# Reading a nanobody interface on a Thermus protein

The target is an osmotic signal transduction-like protein from Thermus, possibly a single domain of it, and the binder is a nanobody.

Target sequence: MEERMWIAEEKVSGARLEEICRMAGYTTSVDQDGDLVVHGDALKTLVVVNREKSVIHFACVFSFEPWVPEQDRLLFVNRVNDTTHVLRFSMKVQLPDILVVDYDLPFQGGVLESQIRFVLRLFHQGLPLLIALHGGAGLLR

Starting nanobody: QVQLVESGGGLVQVGGSLRLSCVVSGSSSLRFAIGWYRQAPGKRREMVADIFPGDVTFYAGSVKGRFTISRDNAKKTSYLQMNNVKPEDTGVYYCRLYNDGDYWGQGTQVTVSS

A model of the two together, with the target as the first chain:
Amino acid sequence: MEERMWIAEEKVSGARLEEICRMAGYTTSVDQDGDLVVHGDALKTLVVVNREKSVIHFACVFSFEPWVPEQDRLLFVNRVNDTTHVLRFSMKVQLPDILVVDYDLPFQGGVLESQIRFVLRLFHQGLPLLIALHGGAGLLR
Amino acid sequence: QVQLVESGGGLVQVGGSLRLSCVVSGSSSLRFAIGWYRQAPGKRREMVADIFPGDVTFYAGSVKGRFTISRDNAKKTSYLQMNNVKPEDTGVYYCRLYNDGDYWGQGTQVTVSS
């Protein structure tokens, strides 16, 4: 049974997020910049509290295989965006081999722990399946 | 203004090792992506290694297992450890910082000799 816990806006912190991730069963670390890294089986998710924008930023990075044509990369990105909720997929103009998957979870006025756990499940459980469903295993390193 | 300065290049024997450094100065940090690229004479500049926040790394197939990219954000420095070098590793090595801008260093020459 998942316990609901409301987190006041001013109490959203990297330390509180790390506790939530560990209680949900994830291994975590803190990188050189003080940012939380959540480790899954196949990917790492960066988790950053942005107080200026009142969002928790979740991000994951993949690299396309160099032989994949740019048109096929763009079609893949459009297809996953067209068929998924919450997560945003993008290619950086100046780094065309790089696929970024991110989501900004607003916490203005507070946020539920269950919302944070839901986003984590989308990244660590949902994203690998979504990529496989759309043939991404042959496109990404 | 952001500036990137590579160092550590030089002559190295086949099978040897070399460590390149890239010091970032100005108002930037290594919190964003930083990478190493190389260019042999008459060839296009190619990606060698990239490192992203959370220490997520990618390597060109030709260097995977031999080269290691790292960074020390406190020193605003990225490193490229080149082990078991081959003649095809010869070239000018550039570091690149990608954040809100796209910045390149001037390059450092690596020459692999038999």
């Amino acid at each position: 049974m998942e316990e609901r816990m409301w987190i006041a806006e001013e109490k959203v912190s990297g330390a509180r997020l790390e506790e939530i991730c560990r209680m949900a069963g994830y291994t975590t670390s803190v990188d050189q910049d003080g940012d939380l890294v959540v480790h899954g089986d196949a990917l790492k998710t960066l988790v950053v509290v942005n107080r200026e924008k009142s969002v928790i930023h979740f991000a994951c990075v993949f690299s396309f295989e160099p032989w994949v044509p740019e048109q096929d990369r763009l079609l893949f990105v459009n297809r996953v965006n067209d068929t998924t909720h919450v997560l945003r997929f993008s290619m950086k103009v100046q780094l065309p081999d790089i696929l970024v998957v991110d989501y900004d979870l607003p916490f203005q006025g507070g946020v539920l722990e269950s919302q944070i756990r839901f986003v984590l499940r989308l990244f660590h459980q949902g994203l690998p399946l979504l990529i496989a469903l759309h043939g991404g295993a042959g496109l990404l390193r | 203004q952001v500036q990137l300065v590579e160092s550590g290049g030089g002559l190295v024997q086949v099978g040897g090792s070399l460590r390149l450094s890239c010091v970032v100065s100005g108002s930037s940090s290594l919190r964003f992506a930083i990478g190493w690229y190389r260019q042999a004479p008459g060839k296009r500049r190619e990606m060698v290694a990239d490192i992203f926040p959370g220490d997520v790394t990618f390597y060109a197939g030709s260097v995977k297992g031999r080269f290691t990219i790292s960074r020390d954000n406190a020193k605003k420095t990225s490193y490229l450890q080149m082990n078991n070098v081959k003649p095809e590793d010869t070239g000018v090595y550039y570091c690149r910082l990608y954040n809100d801008g796209d910045y390149w260093g001037q390059g450092t020459q690596v020459t692999v000799s038999s």

The site combines strand residues of the target, including D31, D35, K44, V61, F62, S63 and I98, with loop residues such as Q32, D33, Q94, L95 and R141. The nanobody meets it with its three binding loops, CDR1 to CDR3, and a little framework. Numbering runs sequentially along each chain and follows no antibody scheme.

Every structure and binding effect here is computed, and none is measured. Mutations are always in the binder, and each design is compared with the best design so far.

## The binder near the target's aspartates

Problem: Binder R31, in CDR1, lies against target D33 and forms a salt bridge with D35. Binder P53, in CDR2, grazes target D31 and L46. What would you expect from R31→Y/P53→Q?

Solution: Expect much weaker binding. The prediction gives no reliable placement on the target. Losing the positive charge and losing proline's rigidity could each matter, and this design cannot separate them.

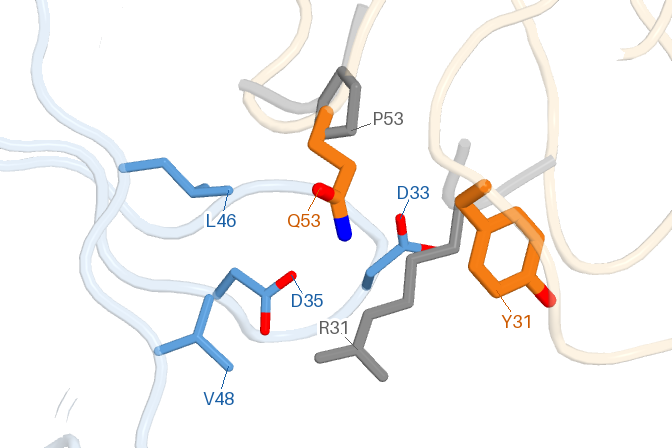
R31→Y/P53→Q near target D33, D35, L46 and V48, with old side chains in gray, new ones in orange and target residues in blue. In every panel, a dashed line is a polar contact in that particular model; a bond that most other predictions lack is treated as absent in the text.

Problem: Would R31→T alone, replacing the arginine that meets target D33 and D35, hurt how the binder sticks?

Solution: Yes, it's predicted to hurt. Threonine makes no lasting contact with the target. This acidic patch probably wants a long, positive side chain, which neither threonine nor tyrosine supplies.

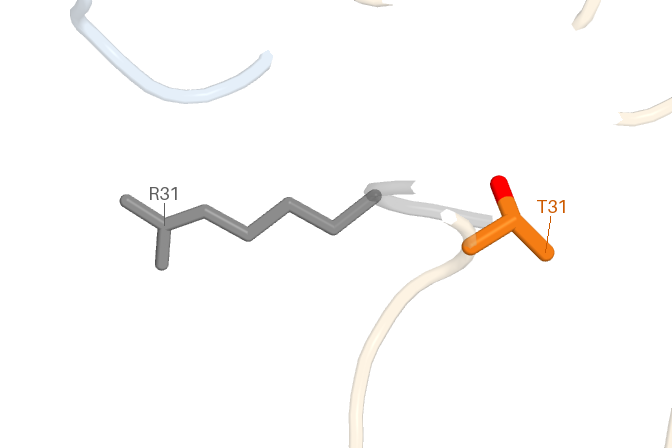
R31→T, with the old binder laid onto the new pose and no target residue close enough to draw.

## The rims of CDR3 and CDR2

Problem: Binder G101, in CDR3, has no regular partner on the target. Suppose G101→N were introduced. What would happen to binding?

Solution: Probably little change at all. The asparagine only brushes target Q94, apparently too lightly to matter. The starting design remains the best design so far.

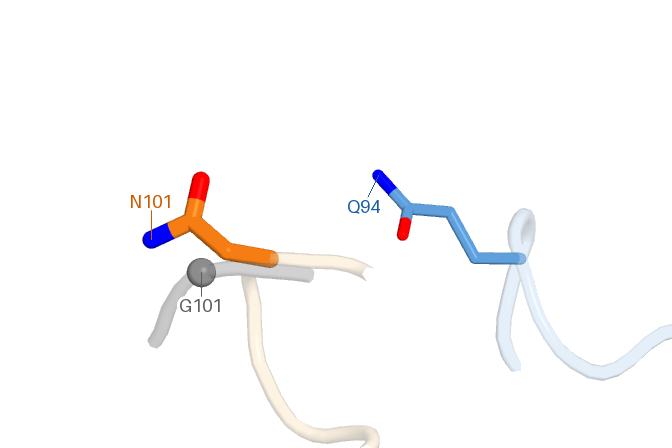
G101→N beside target Q94.

Problem: Binder D55, in CDR2, skims target Q32 and K44, while G101 stays clear of the target. Would D55→Q/G101→L be a stronger or a weaker candidate?

Solution: Weaker, the prediction suggests. Q55 skims the same residues and L101 finds no partner, so the contacts don't explain the drop. Removing a negative charge near target K44 or exposing a greasy leucine might be responsible.

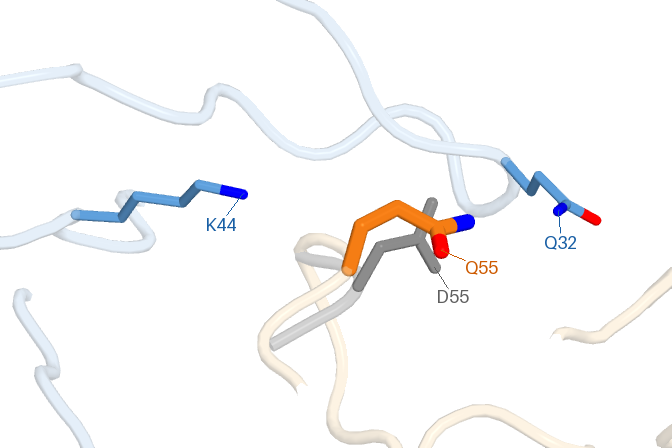
D55→Q with target Q32 and K44.

Problem: Binder V56, in CDR2, rests against target K44. Does V56→T strengthen binding?

Solution: Yes, predicted binding strengthens. T56 itself only grazes target K44 and V61, but the backbones of binder G54 and D55 now hydrogen-bond to K44. Farther away, binder Y98 loses its packing with target Q94. Threonine keeps valine's branched shape while adding a hydroxyl, which may help the loop settle beside the lysine. V56→T is carried forward.

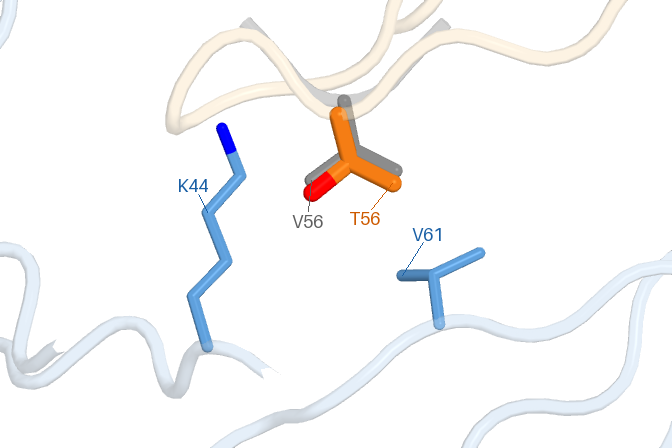
V56→T with target K44 and V61.

## CDR2 along the target's strands

Problem: Binder F58 nestles against target V61, F62, S63 and I98. Is F58→I bad news for binding?

Solution: Yes, the prediction says it's bad news. Isoleucine keeps only S63 from that patch, although binder Y98 regains target Q94. Being hydrophobic seems insufficient here, as the smaller side chain cannot cover the same surface as the ring.

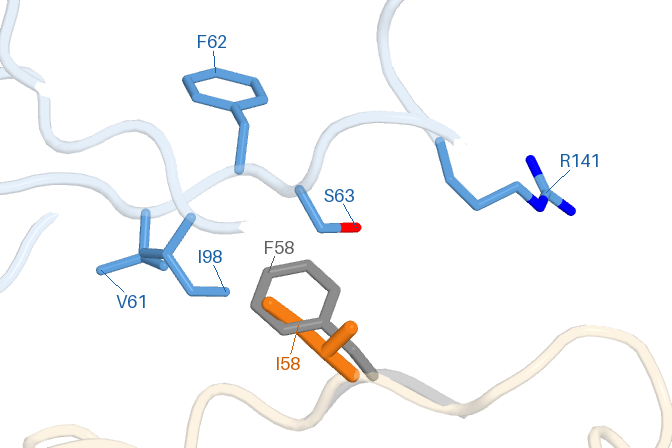
F58→I with target V61, F62, S63, I98 and R141.

Problem: Binder F58 again starts out against target V61, F62, S63 and I98. What would you expect from F58→D?

Solution: Expect far weaker binding, with no dependable complex in the model. Aspartate likely gives up the ring's coverage and also puts a charge against a largely nonpolar surface, where shedding water is costly.

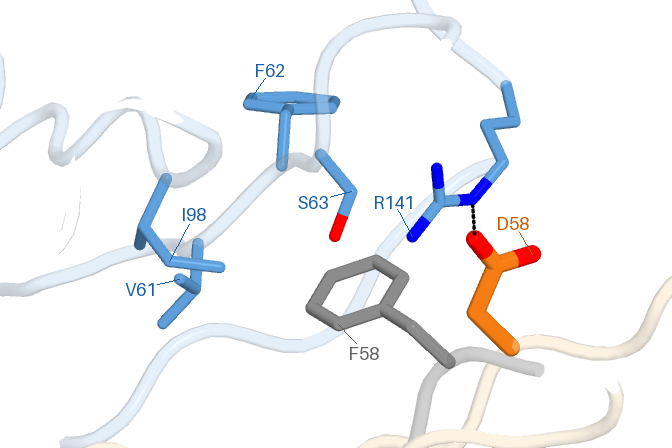
F58→D with target V61, F62, S63, I98 and R141.

Problem: At this stage, binder Y59 in CDR2 just reaches target R141, and binder D102 in CDR3 just reaches Q94. Would Y59→V/D102→S hurt binding?

Solution: Yes, it's predicted to hurt badly. Yet the backbone of V59 hydrogen-bonds to target R141, and that of S102 to Q94. These contacts don't account for the loss, and neither mutation is tested alone. Extra hydrogen bonds in a model need not make a better design.

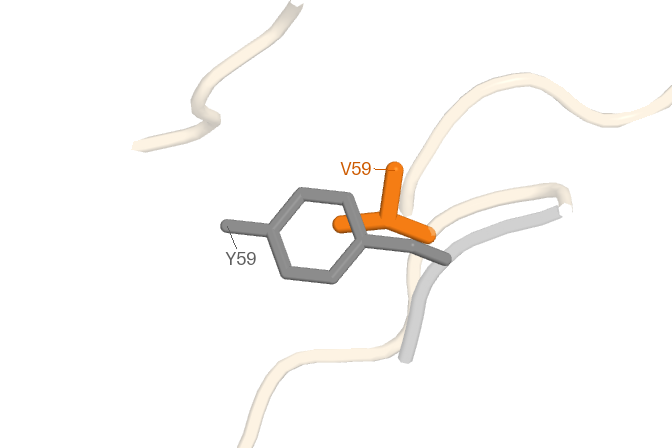
Y59→V, with no target residue near enough to draw.

Problem: The backbone of binder D55 now bonds to target K44, and F58 covers the patch around V61 and I98. Suppose D55→Y/F58→W were introduced. What would happen?

Solution: Binding would probably weaken sharply, and the model finds no convincing arrangement. Tryptophan may be too bulky for the patch, or tyrosine may disturb the turn beside K44. Either could be at fault.

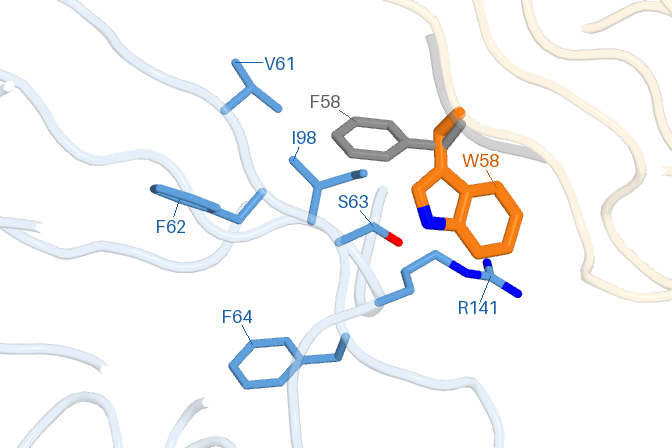
F58→W, laid onto the earlier design's pose, with target V61, F62, S63, F64, I98 and R141.

## Around the target's Q94 loop and across the binder

Problem: Binder T57, in CDR2, makes no consistent target contact, while Y98, in CDR3, leans on target L95. Would T57→I/Y98→L be a stronger or a weaker candidate?

Solution: Stronger, by the prediction. L98 sits against both target Q94 and L95, and I57 still has no partner. Leucine may fit this loop more snugly than tyrosine, but isoleucine could also help by stabilizing the binder's strand, so the credit stays shared. Both mutations join V56→T in the best design so far.

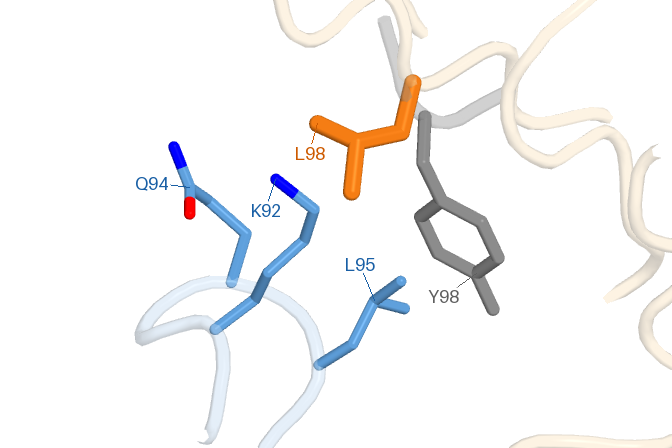
Y98→L with target K92, Q94 and L95.

Problem: Binder T56 lightly touches target K44 and V61, and the backbone of Y59 now bonds to R141. Does T56→S/Y59→K strengthen binding?

Solution: No, predicted binding gets weaker. The new residues keep the same contacts, leaving the cause unclear. Serine lacks threonine's branching, and lysine brings a positive charge near target R141, so either could contribute.

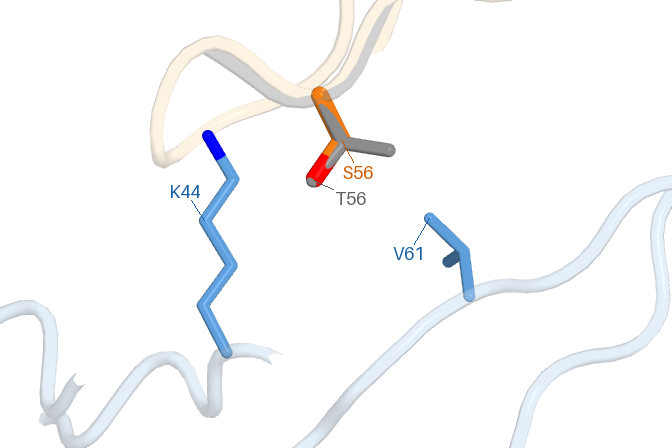
T56→S with target K44 and V61.

Problem: Binder R96, in CDR3, hydrogen-bonds to the backbone of target Q94. Is the conservative R96→K bad news?

Solution: Yes, it is expected to weaken binding. Lysine merely brushes target Q94 and L95. Binder D102 gains a backbone bond to Q94, but binder F52 slips off target L95, L98 slips off Q94, and R31 loses its bond to the backbone of D33. Charge alone seems insufficient, and arginine's reach and hydrogen-bonding geometry probably help seat the whole binder.

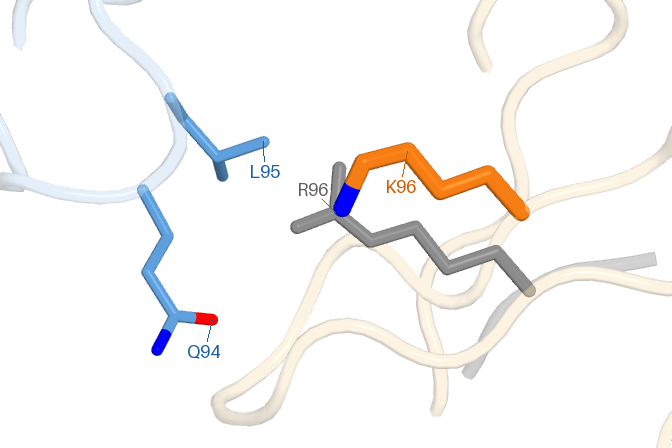
R96→K with target Q94 and L95.

Problem: Binder I34, in CDR1, has no sustained contact with the target. What would you expect from I34→M?

Solution: Expect roughly unchanged binding. Methionine also stays off the target, and may simply fill the same space within the binder. Binder R31 loses its packing and hydrogen bond with target D33, at no clear predicted cost. The mutation is not kept.

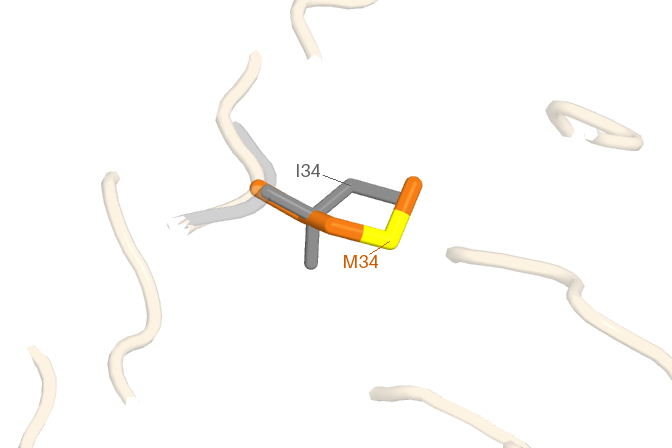
I34→M, with no target residue within drawing range.

## The CDR2 turn

Problem: Binder F52 presses against target V61, L95 and I98, and the backbone of G54 bonds to D31 and K44. Would F52→N/G54→E hurt binding?

Solution: Yes, it's predicted to hurt severely, leaving no trustworthy docked structure. Asparagine removes a ring from a nonpolar surface, while glutamate adds bulk and negative charge near target D31. Both are plausible causes.

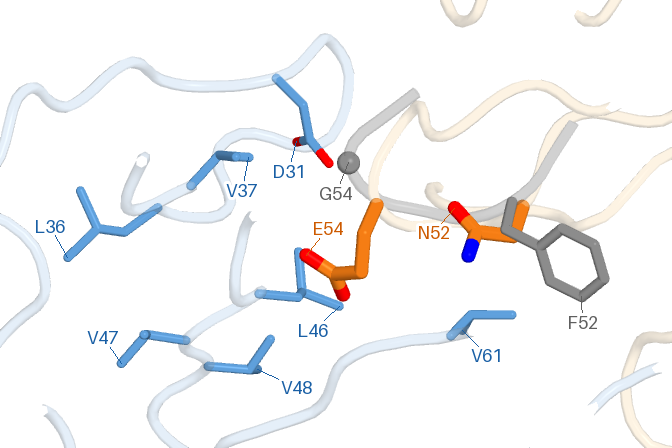
F52→N/G54→E, laid onto the earlier design's pose, with target D31, L36, V37, L46, V47, V48 and V61.

Problem: The backbones of binder G54 and D55 both bond to target K44, and G54 also reaches D31. Suppose G54→S/D55→I were introduced. What would happen?

Solution: Binding would probably fall steeply, and again the model cannot place the binder with confidence. Glycine and aspartate suit tight turns, so replacing them may distort the backbone that makes these bonds. Neither position is ever mutated alone, which leaves their separate roles uncertain.

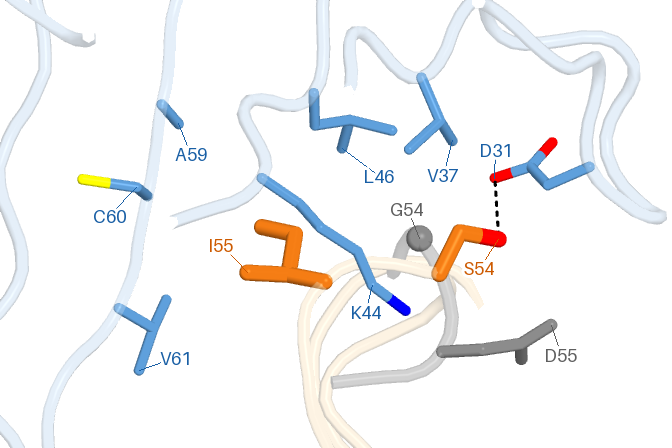
G54→S/D55→I with target D31, V37, K44, L46, A59, C60 and V61.

## The whole interface

The best design overall carries V56→T/T57→I/Y98→L. It is predicted to bind better than the starting nanobody, with moderate confidence in the modelled interface.

Final nanobody: QVQLVESGGGLVQVGGSLRLSCVVSGSSSLRFAIGWYRQAPGKRREMVADIFPGDTIFYAGSVKGRFTISRDNAKKTSYLQMNNVKPEDTGVYYCRLLNDGDYWGQGTQVTVSS

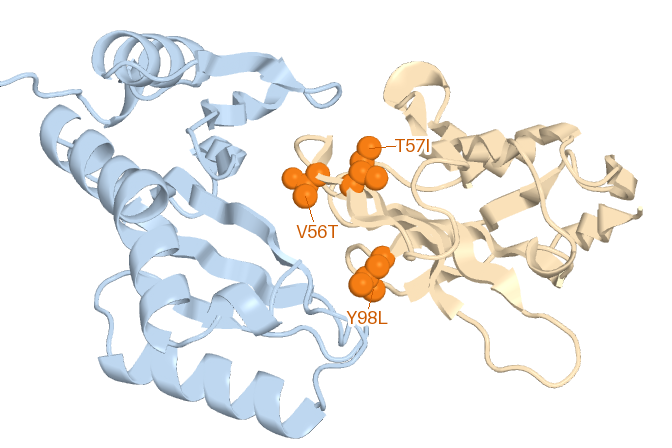
The final complex, with the target in pale blue, the binder in pale orange and the side chains that differ from the start as orange spheres.

The predictions favor a nonpolar center with an arginine on either side. The clearest preferences are binder F58 over target V61, F62, S63 and I98, binder R31 at target D33 and D35, and binder R96 at the backbone of target Q94. Binder F52 extends the nonpolar contact to target L95, though it is never tested alone.

They also favor threonine over valine at binder position 56, with the P53, G54 and D55 turn left intact against target L46, D31 and K44. I57 and L98 are favored as a pair. Binder Y59 bonds to target R141 through its backbone, and both designs replacing it fare worse. Framework R71 and N73 meet target Q32, with N73 also reaching D33, but remain untested.

For stronger predicted binding, avoid shrinking or charging F58, neutralizing R31, swapping R96 for lysine, or crowding the CDR2 turn.